# Mutating a minibinder against an alpha/beta hydrolase

Our target was an alpha/beta hydrolase from Lentzea, with this sequence: MEVPGWLAVLLHGERIAFGLKTAGVPVVLTDDIAAAVESSSLPVVLIGHFTGAPAAVRHAQTHSGLAALVLVSPVLGMWDGASDELADLMDEVSSGPSLGSLPTLWLHGADDEIVPISDTRAGTGRIRGSAFEEQVVAGLLTDGAAVARILQFVRGL

The minibinder started out like this: SRRERRRRKEAEEAVLRALSRLYDRRGELTPEERAALRAELNLVMESLKRGAEPERYLPSEEEIREALRRNHPEMSEEDIAVAAAKILRDALR

This is the structural model for those sequences.
Amino acid sequence: MEVPGWLAVLLHGERIAFGLKTAGVPVVLTDDIAAAVESSSLPVVLIGHFTGAPAAVRHAQTHSGLAALVLVSPVLGMWDGASDELADLMDEVSSGPSLGSLPTLWLHGADDEIVPISDTRAGTGRIRGSAFEEQVVAGLLTDGAAVARILQFVRGL
Amino acid sequence: SRRERRRRKEAEEAVLRALSRLYDRRGELTPEERAALRAELNLVMESLKRGAEPERYLPSEEEIREALRRNHPEMSEEDIAVAAAKILRDALR
């Protein structure tokens, strides 16, 4: 059997990374997205989780070479908890270009009290492109549900 | 200075990683414990906004205890101490 034909690159999201690795996906958890993408011989799916999402989106807005972008409970648009640096990056993302034809999946829990979906929707609404898919689960988005949905999304590419 | 700016960025990245670990555990918590986690996240982010030294970006164990006391007056001091130590340990893991 052939190993999966893509590399998962994440900034944060250790539990998502572990779930993908357990499912047989090669995973790079890194602070340096560009270096990981540039060194990959596989198609790259960049995954932005929680406070790592703005950096992931910004990379997608300023670089080519991704097979897809996945946003898991992303802090985008607004978030009361943001530091000045994070808020500046979130504003830069909101002012940046749409994601165009890049296949993108946004996963979120409807009842997420820490990252309210309405705050994130203020951000995704500004950047969504033609291949942008939103999936909202009832209650809280679990790590297992996120992994399963990521795997299904990438198989459908 | 450049050295100070780099050290501040590294400290903020470390705090964001700790916040990500705390966020990841939200599904293991009761609604009351999630409210305490939100209070903890707010305290950490307020520290980042103040531009504190790297070691000051994370709340002390006593600050976590005070937040738990404030938000959960039903908890005994023993339970508060156990929960605060767990929250901080999980953030640093």

None of these binders was ever made or assayed, so every structure and outcome here is a prediction.

## R17F and R26L

We began with R17F and R26L, both in the binder's first helix, and this design ranked lower than the start. Each mutation traded a charged arginine for a hydrophobic side chain. Neither the starting binder nor the mutant could be placed reliably on the target, so there were no contacts to explain the difference. The starting sequence remained our working design, the best so far and the one that received the next mutation.

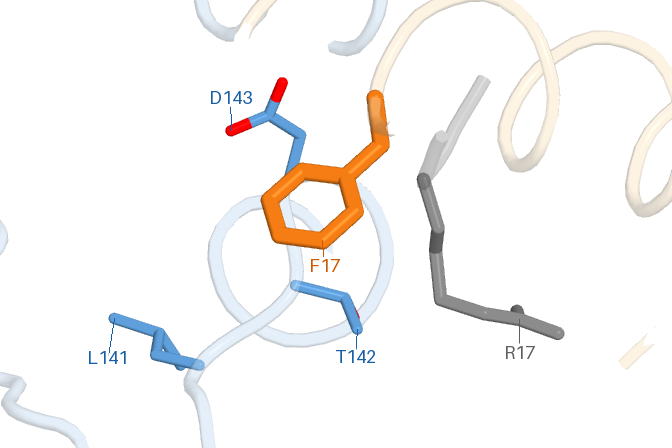
R17F is shown near target L141, T142 and D143, with the old binder laid onto the new pose, the old side chain in gray, the new one in orange and target residues in blue. The close-ups each come from a single predicted structure, whose polar contacts are dashed; the text goes by what most predictions agree on, which may be fewer bonds.

## M45F

Next came M45F, in the binder's second helix, and it also ranked lower. A flexible methionine became a rigid aromatic ring, but with the binder's position uncertain both before and after, we could not say what either side chain faced. The methionine stayed.

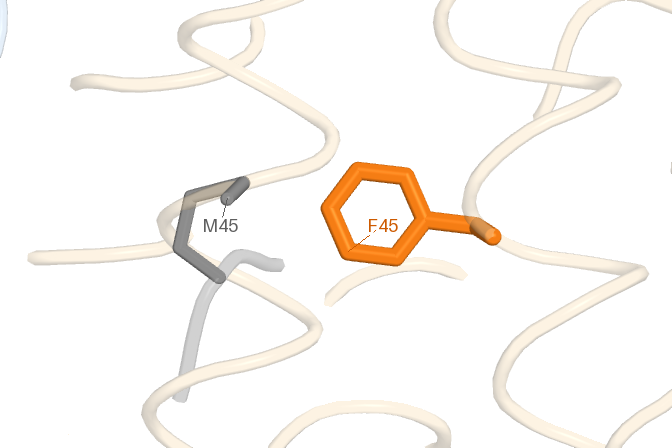
M45F is shown with the old binder laid onto the new pose and no target residue near enough to draw.

## R38F

R38F, in the same helix, ranked below the working design as well. It removed a positive charge and added a hydrophobic ring. Once more, neither version had a dependable placement on the target, so the cause remained open, and we kept R38.

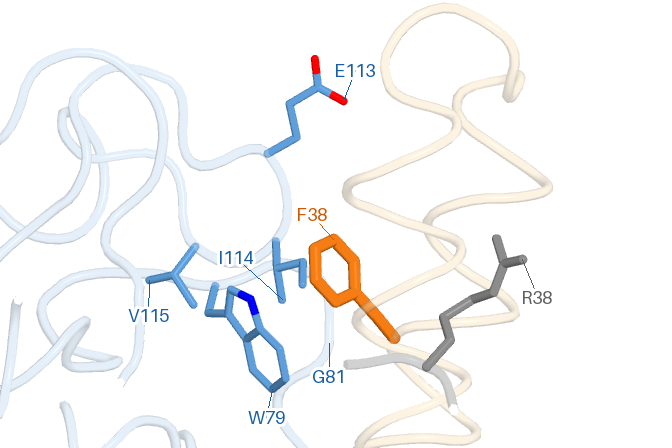
R38F appears with target W79, G81, E113, I114 and V115, the old binder overlaid on the new pose.

## N42V and E53P

Then we had N42V, in the second helix, together with E53P, in a loop of the binder. This design ranked higher, and for the first time the binder took up a well-defined position on the target.

The new residues themselves did little at the interface. V42 only grazed target G81, and P53 made no consistent contact. Valine offered a less polar surface than asparagine, and proline restricts the backbone, so the pair may have helped by adjusting the binder's own shape. That was only an inference, and neither mutation was tried alone. Both went into the working design.

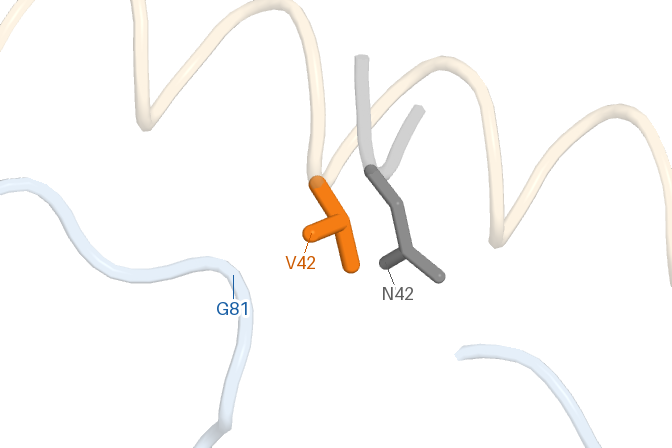
N42V is shown beside target G81.

## D24W, R25W and M45Y

With D24W and R25W in the first helix and M45Y in the second, the design ranked far lower. In the working design, binder D24 had rested against target R15 and hydrogen-bonded to target H49, on a strand. Binder R25 had sat near that same R15, positive beside positive, while M45 had lain against target G81, A82 and S83.

You might expect removing a like-charge pairing to help, but with these large aromatic residues the binder no longer had a reliable placement. Added bulk or the loss of the aspartate's hydrogen bond could have been responsible. None of the mutations was kept.

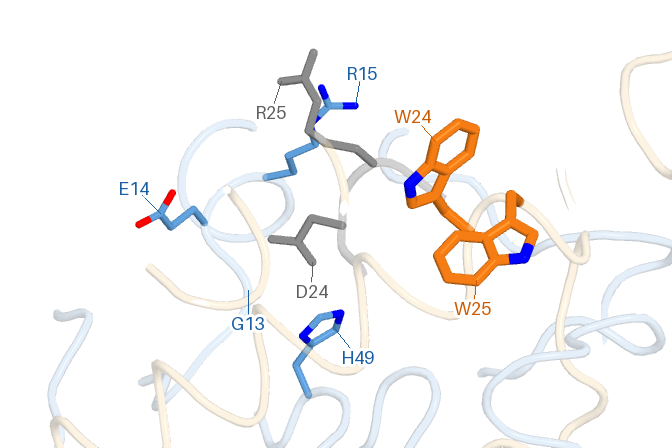
D24W and R25W are laid onto the earlier pose, near target G13, E14, R15 and H49.

## M45F, with V42 and P53 present

M45F now returned by itself and ranked far lower than the working design. Methionine had fitted against target G81, A82 and S83, whereas phenylalanine left the binder's position unresolved. With a single mutation, we could assign the loss to this position. A plausible reading was that, with the binder seated this way, that stretch of the target accommodated a slender, flexible chain more easily than a ring. We held on to M45.

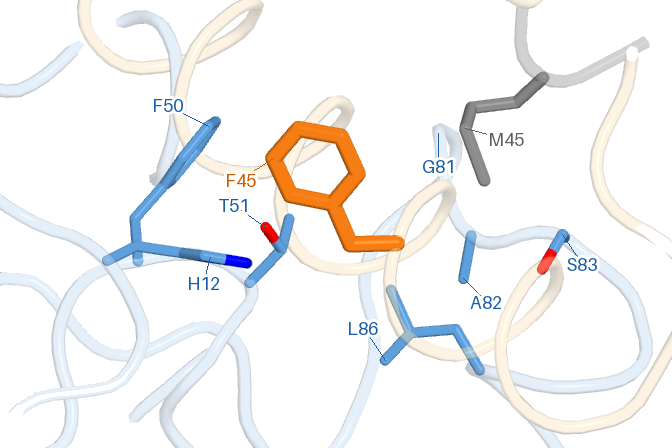
M45F is laid onto the earlier pose, among target residues including F50, T51, G81, A82 and S83.

## Y23L and D24W

The neighboring mutations Y23L and D24W, in the first helix, produced a design that ranked far lower. Consider what binder Y23 had been doing. It had nestled among target H49, F50, S73, D112, I114 and V115, and had hydrogen-bonded to S73 and D112. Tyrosine suited this mixed site, offering a ring to the nonpolar residues and a hydroxyl to the polar ones.

Leucine had neither ring nor hydroxyl, and D24W also removed the aspartate that had bonded to target H49. No dependable arrangement survived. Either mutation could have done the damage, and both were dropped.

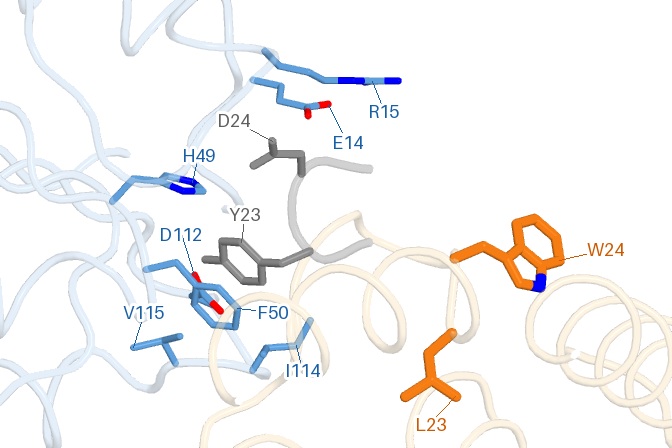
Y23L and D24W are overlaid on the earlier pose, with target R15, H49, F50, D112, I114 and V115.

## E13R and M45F

Pairing E13R in the first helix with M45F in the second also ranked far lower. Binder E13 had sat close to target D31, another negative charge, and M45 had again been lying along target G81, A82 and S83. The mutant could not be placed with confidence. Since M45F alone had already caused a large drop in this background, the result told us little about E13R. The working design was unchanged.

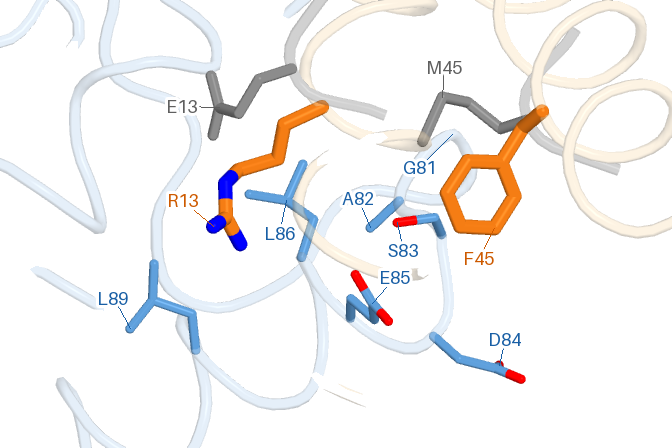
M45F and E13R are laid onto the earlier pose, near target G81 through L86 and L89.

## R17F

On its own, R17F ranked lower than the working design. This first-helix arginine had leaned on target H12 and formed a salt bridge with target D31, both in loops. Phenylalanine could in principle lie against a histidine, but it had no charge to offer an aspartate, and the binder's placement became uncertain. The missing salt bridge was a likely contributor, and R17 stayed.

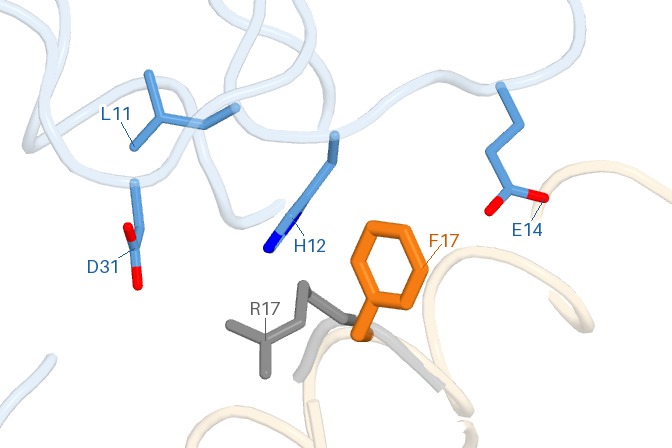
R17F is shown with target L11, H12, E14 and D31.

## E13R

When E13R was made alone, the design ranked higher. Where the binder's glutamate had been close to the like charge of target D31, the arginine formed a salt bridge with E85, on a target helix. Elsewhere, binder R38 gained a contact with target P116.

The reversal appeared to replace a repulsion with an attraction on an acidic part of the target. It also pointed to M45F as the harmful member of the earlier pair. R13 joined V42 and P53 in the working design.

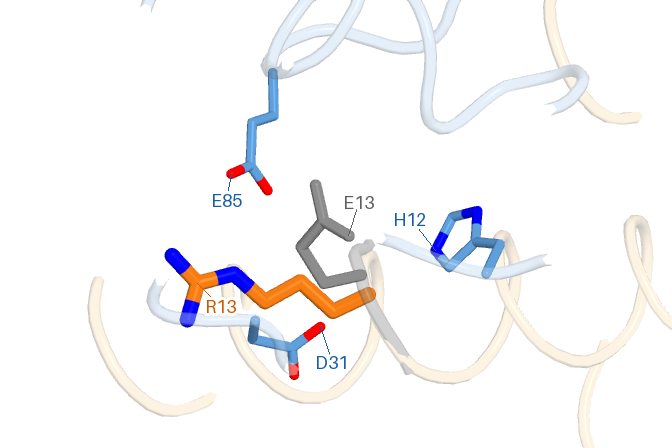
E13R is shown with target H12, D31 and E85.

## K49Y

A far lower ranking followed K49Y, in the second helix. The lysine had only brushed target A82, S83 and D84, yet with tyrosine the binder lost its defined position. Such light contacts did not readily explain so large a drop. Perhaps the positive charge mattered near this acidic stretch, or perhaps the ring was hard to accommodate. We kept the lysine.

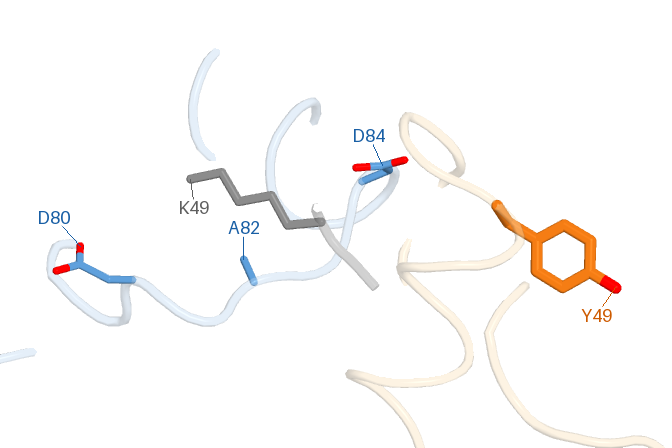
K49Y is laid onto the earlier pose, beside target D80, A82 and D84.

## A35E, M45V and K49S

The design carrying A35E, M45V and K49S, all in the second helix, ranked far lower. Binder A35 had made no lasting contact, M45 had rested on target G81, A82 and S83, and K49 had skimmed target A82, S83 and D84. Afterward there was no reliable complex to inspect.

Together the mutations made the helix more negative near an acidic surface, and they replaced methionine with a shorter, branched residue less suited to helices. We could not separate these possible causes, and nothing was carried forward.

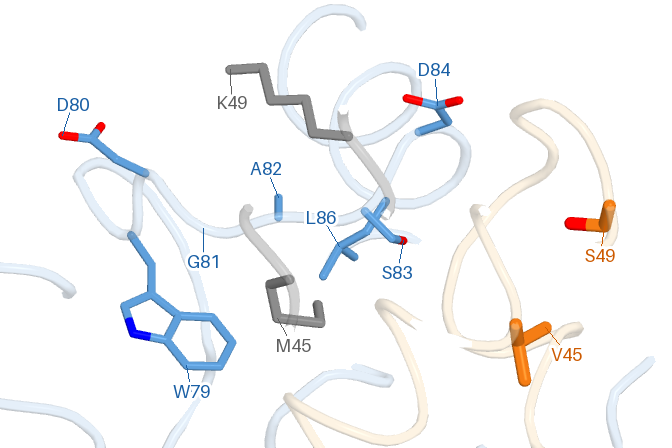
M45V and K49S are overlaid on the earlier pose, with target W79 through D84 and L86.

## R8F, K9Y and R26A

Back in the first helix, R8F, K9Y and R26A together ranked far lower. Binder R8 had had no regular partner on the target, but K9 had touched target E85, and R26 had hydrogen-bonded to the backbone of target L141. Every mutation removed a positive charge, and alanine's side chain could not supply that hydrogen bond. Either effect might explain why the binder's position became unclear. The working design stood.

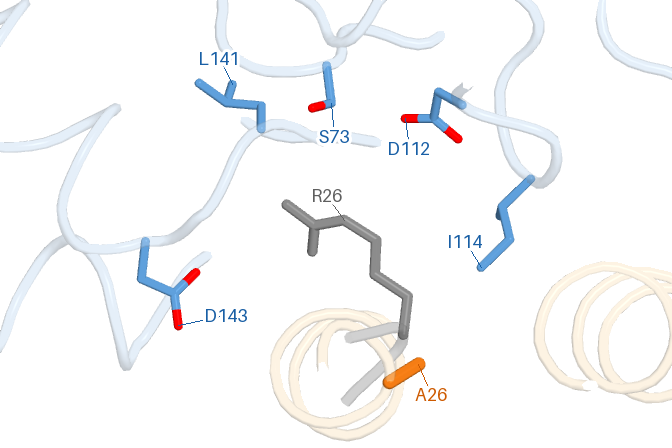
R26A is shown with target S73, D112, I114, L141 and D143.

## S20N, V42R and M45K

S20N in the first helix, combined with V42R and M45K in the second, ranked far below the working design. Binder S20 had sat against target H12, V42 had lightly touched target W79 and G81, and M45 had kept its place along target G81, A82 and S83.

The mutant had no trustworthy placement. The larger residues at 20 and 42 may have crowded the interface, or lysine may have put a charge where a nonpolar chain fitted better. Adding positive charge was evidently not sufficient in itself, and these mutations were discarded.

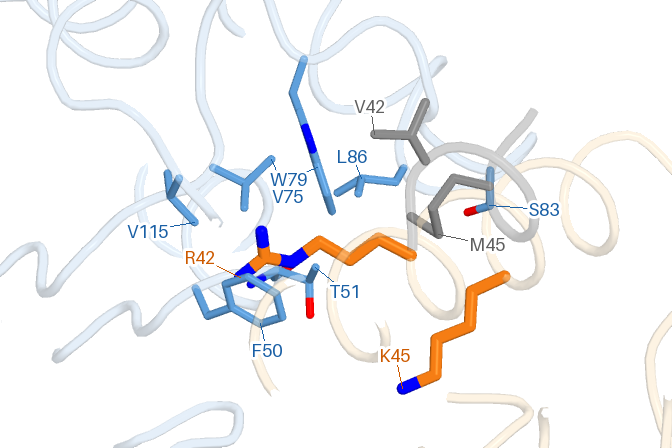
M45K and V42R are laid onto the earlier pose, among target F50, T51, V75, W79, S83, L86 and V115.

## R34P

With R34P in the second helix, the design ranked far lower. The arginine had lain against target E113, I114 and L140 and made a salt bridge with E113. Proline gave up that reach and charge, and it lacked the backbone hydrogen used in helical hydrogen bonding. Lost contacts, a disturbed helix or both could account for the uncertain placement that followed. R34 was retained.

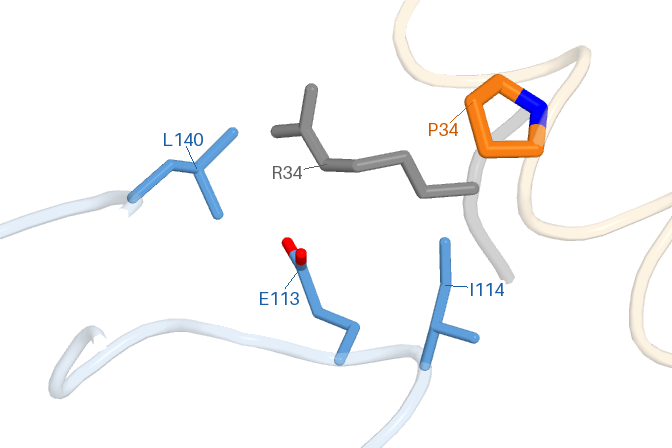
R34P is overlaid on the earlier pose, next to target E113, I114 and L140.

## E28W

E28W, in the first helix, likewise ranked far lower. The glutamate had formed a salt bridge with target R15, and with tryptophan the binder could no longer be positioned reliably. Although an aromatic ring can stack on an arginine, the charge pair seemed to serve better here. This patch of the target apparently preferred an acidic partner, and E28 stayed.

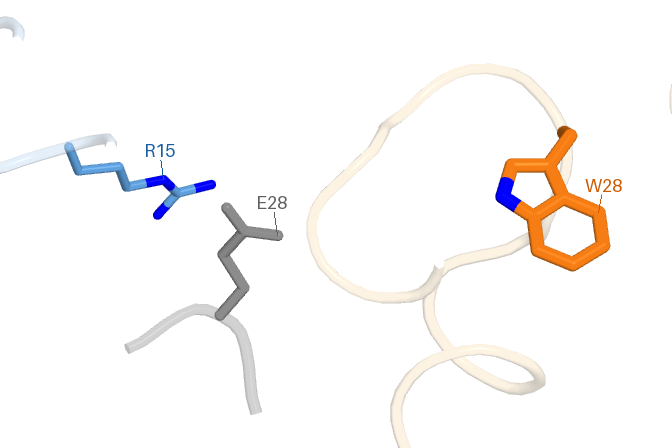
E28W is laid onto the earlier pose, beside target R15.

## M45F, E46R and V82R

Then came M45F and E46R in the second helix, with V82R in the fourth. This design ranked far higher, and the binder shifted on the target. Where M45 had lain against target G81, A82 and S83, F45 settled among target T51, V75, M78, L89 and M90, a largely hydrophobic group well suited to a ring. Binder E46 had had no consistent partner, but R46 formed salt bridges with target D80 and E85. Binder position 82 made no steady contact before or after.

The first helix changed partners too. Binder L16 gained a backbone hydrogen bond with target T51, L19 came against that same threonine, and R17 picked up contact with target H12. Binder K9 lost its contact with target E85, E12 no longer sat near that like charge, and Y23 lost touch with target V115.

Why did phenylalanine fit this time? Recall the E13R and M45F design, which ranked far lower and differed from this one only in lacking E46R and V82R. One or both of those therefore changed the outcome. The salt bridges made R46 the more obvious candidate, perhaps favoring a position in which the ring could reach the hydrophobic group, but no design isolated it. All three mutations were kept.

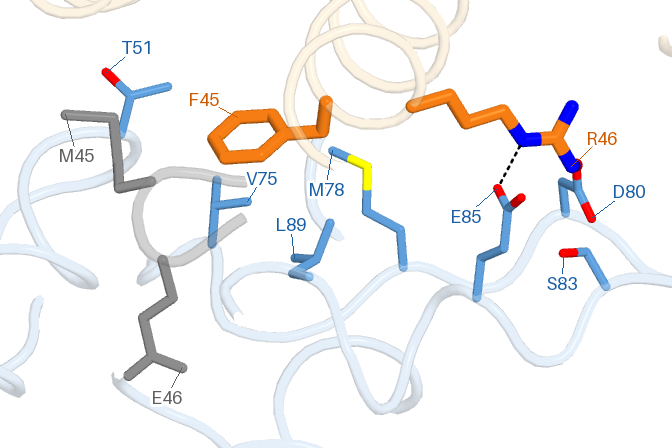
M45F and E46R are shown with target T51, V75, M78, D80, S83, E85 and L89, the old binder laid onto the new pose.

## What the predictions favored

That design was the best overall. It carried E13R, N42V, M45F, E46R, E53P and V82R, ranked far higher than the start, and had a confidently predicted interface.

Its sequence was: SRRERRRRKEAERAVLRALSRLYDRRGELTPEERAALRAELVLVFRSLKRGAPPERYLPSEEEIREALRRNHPEMSEEDIARAAAKILRDALR

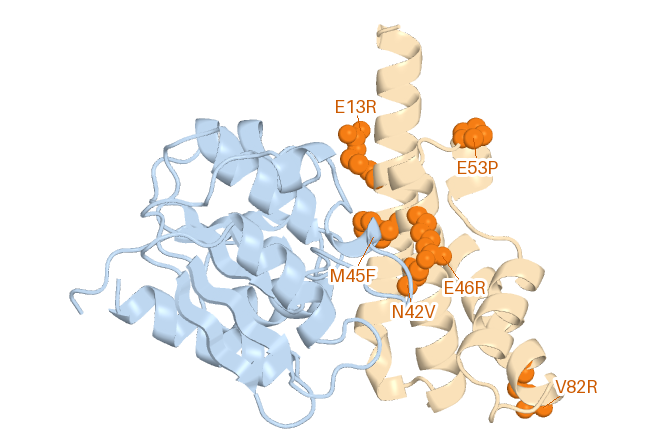
The whole final complex is shown with the target in pale blue, the binder in pale orange and the side chains that differ from the start as orange spheres.

So what did this target want from a binder? The predictions favored a core of aromatic and nonpolar residues on the first two helices. Binder Y23 lay among target H49, F50 and I114 while hydrogen-bonding to S73 and D112. Binder L37, L41, V42 and F45 covered hydrophobic loop residues of the target, including I114, F50, V75 and M78. Nearby, binder L16 and L19 met target T51, and the small S20 met target H12.

Around that core, they favored charges matched to their neighbors. Binder R17 paired with target D31, where R13 now also rested. Binder R26, R34 and R38 paired with target D143, E113 and D119 respectively, while binder R46, K49 and R50 engaged the target's acidic D80, E85 and D91. Target R15 called for the opposite charge, supplied by binder E28.

The predictions disfavored replacing the charges at binder positions 17, 28 and 49 with aromatic rings, putting proline at 34, and leaving an acid at 13. Designs with tryptophan at 24 also ranked far lower, though always with other mutations present. At position 45, every departure from methionine came in a lower-ranked design except one: phenylalanine was favored only alongside R46 and R82, when the binder had shifted and the ring had a hydrophobic site to fill.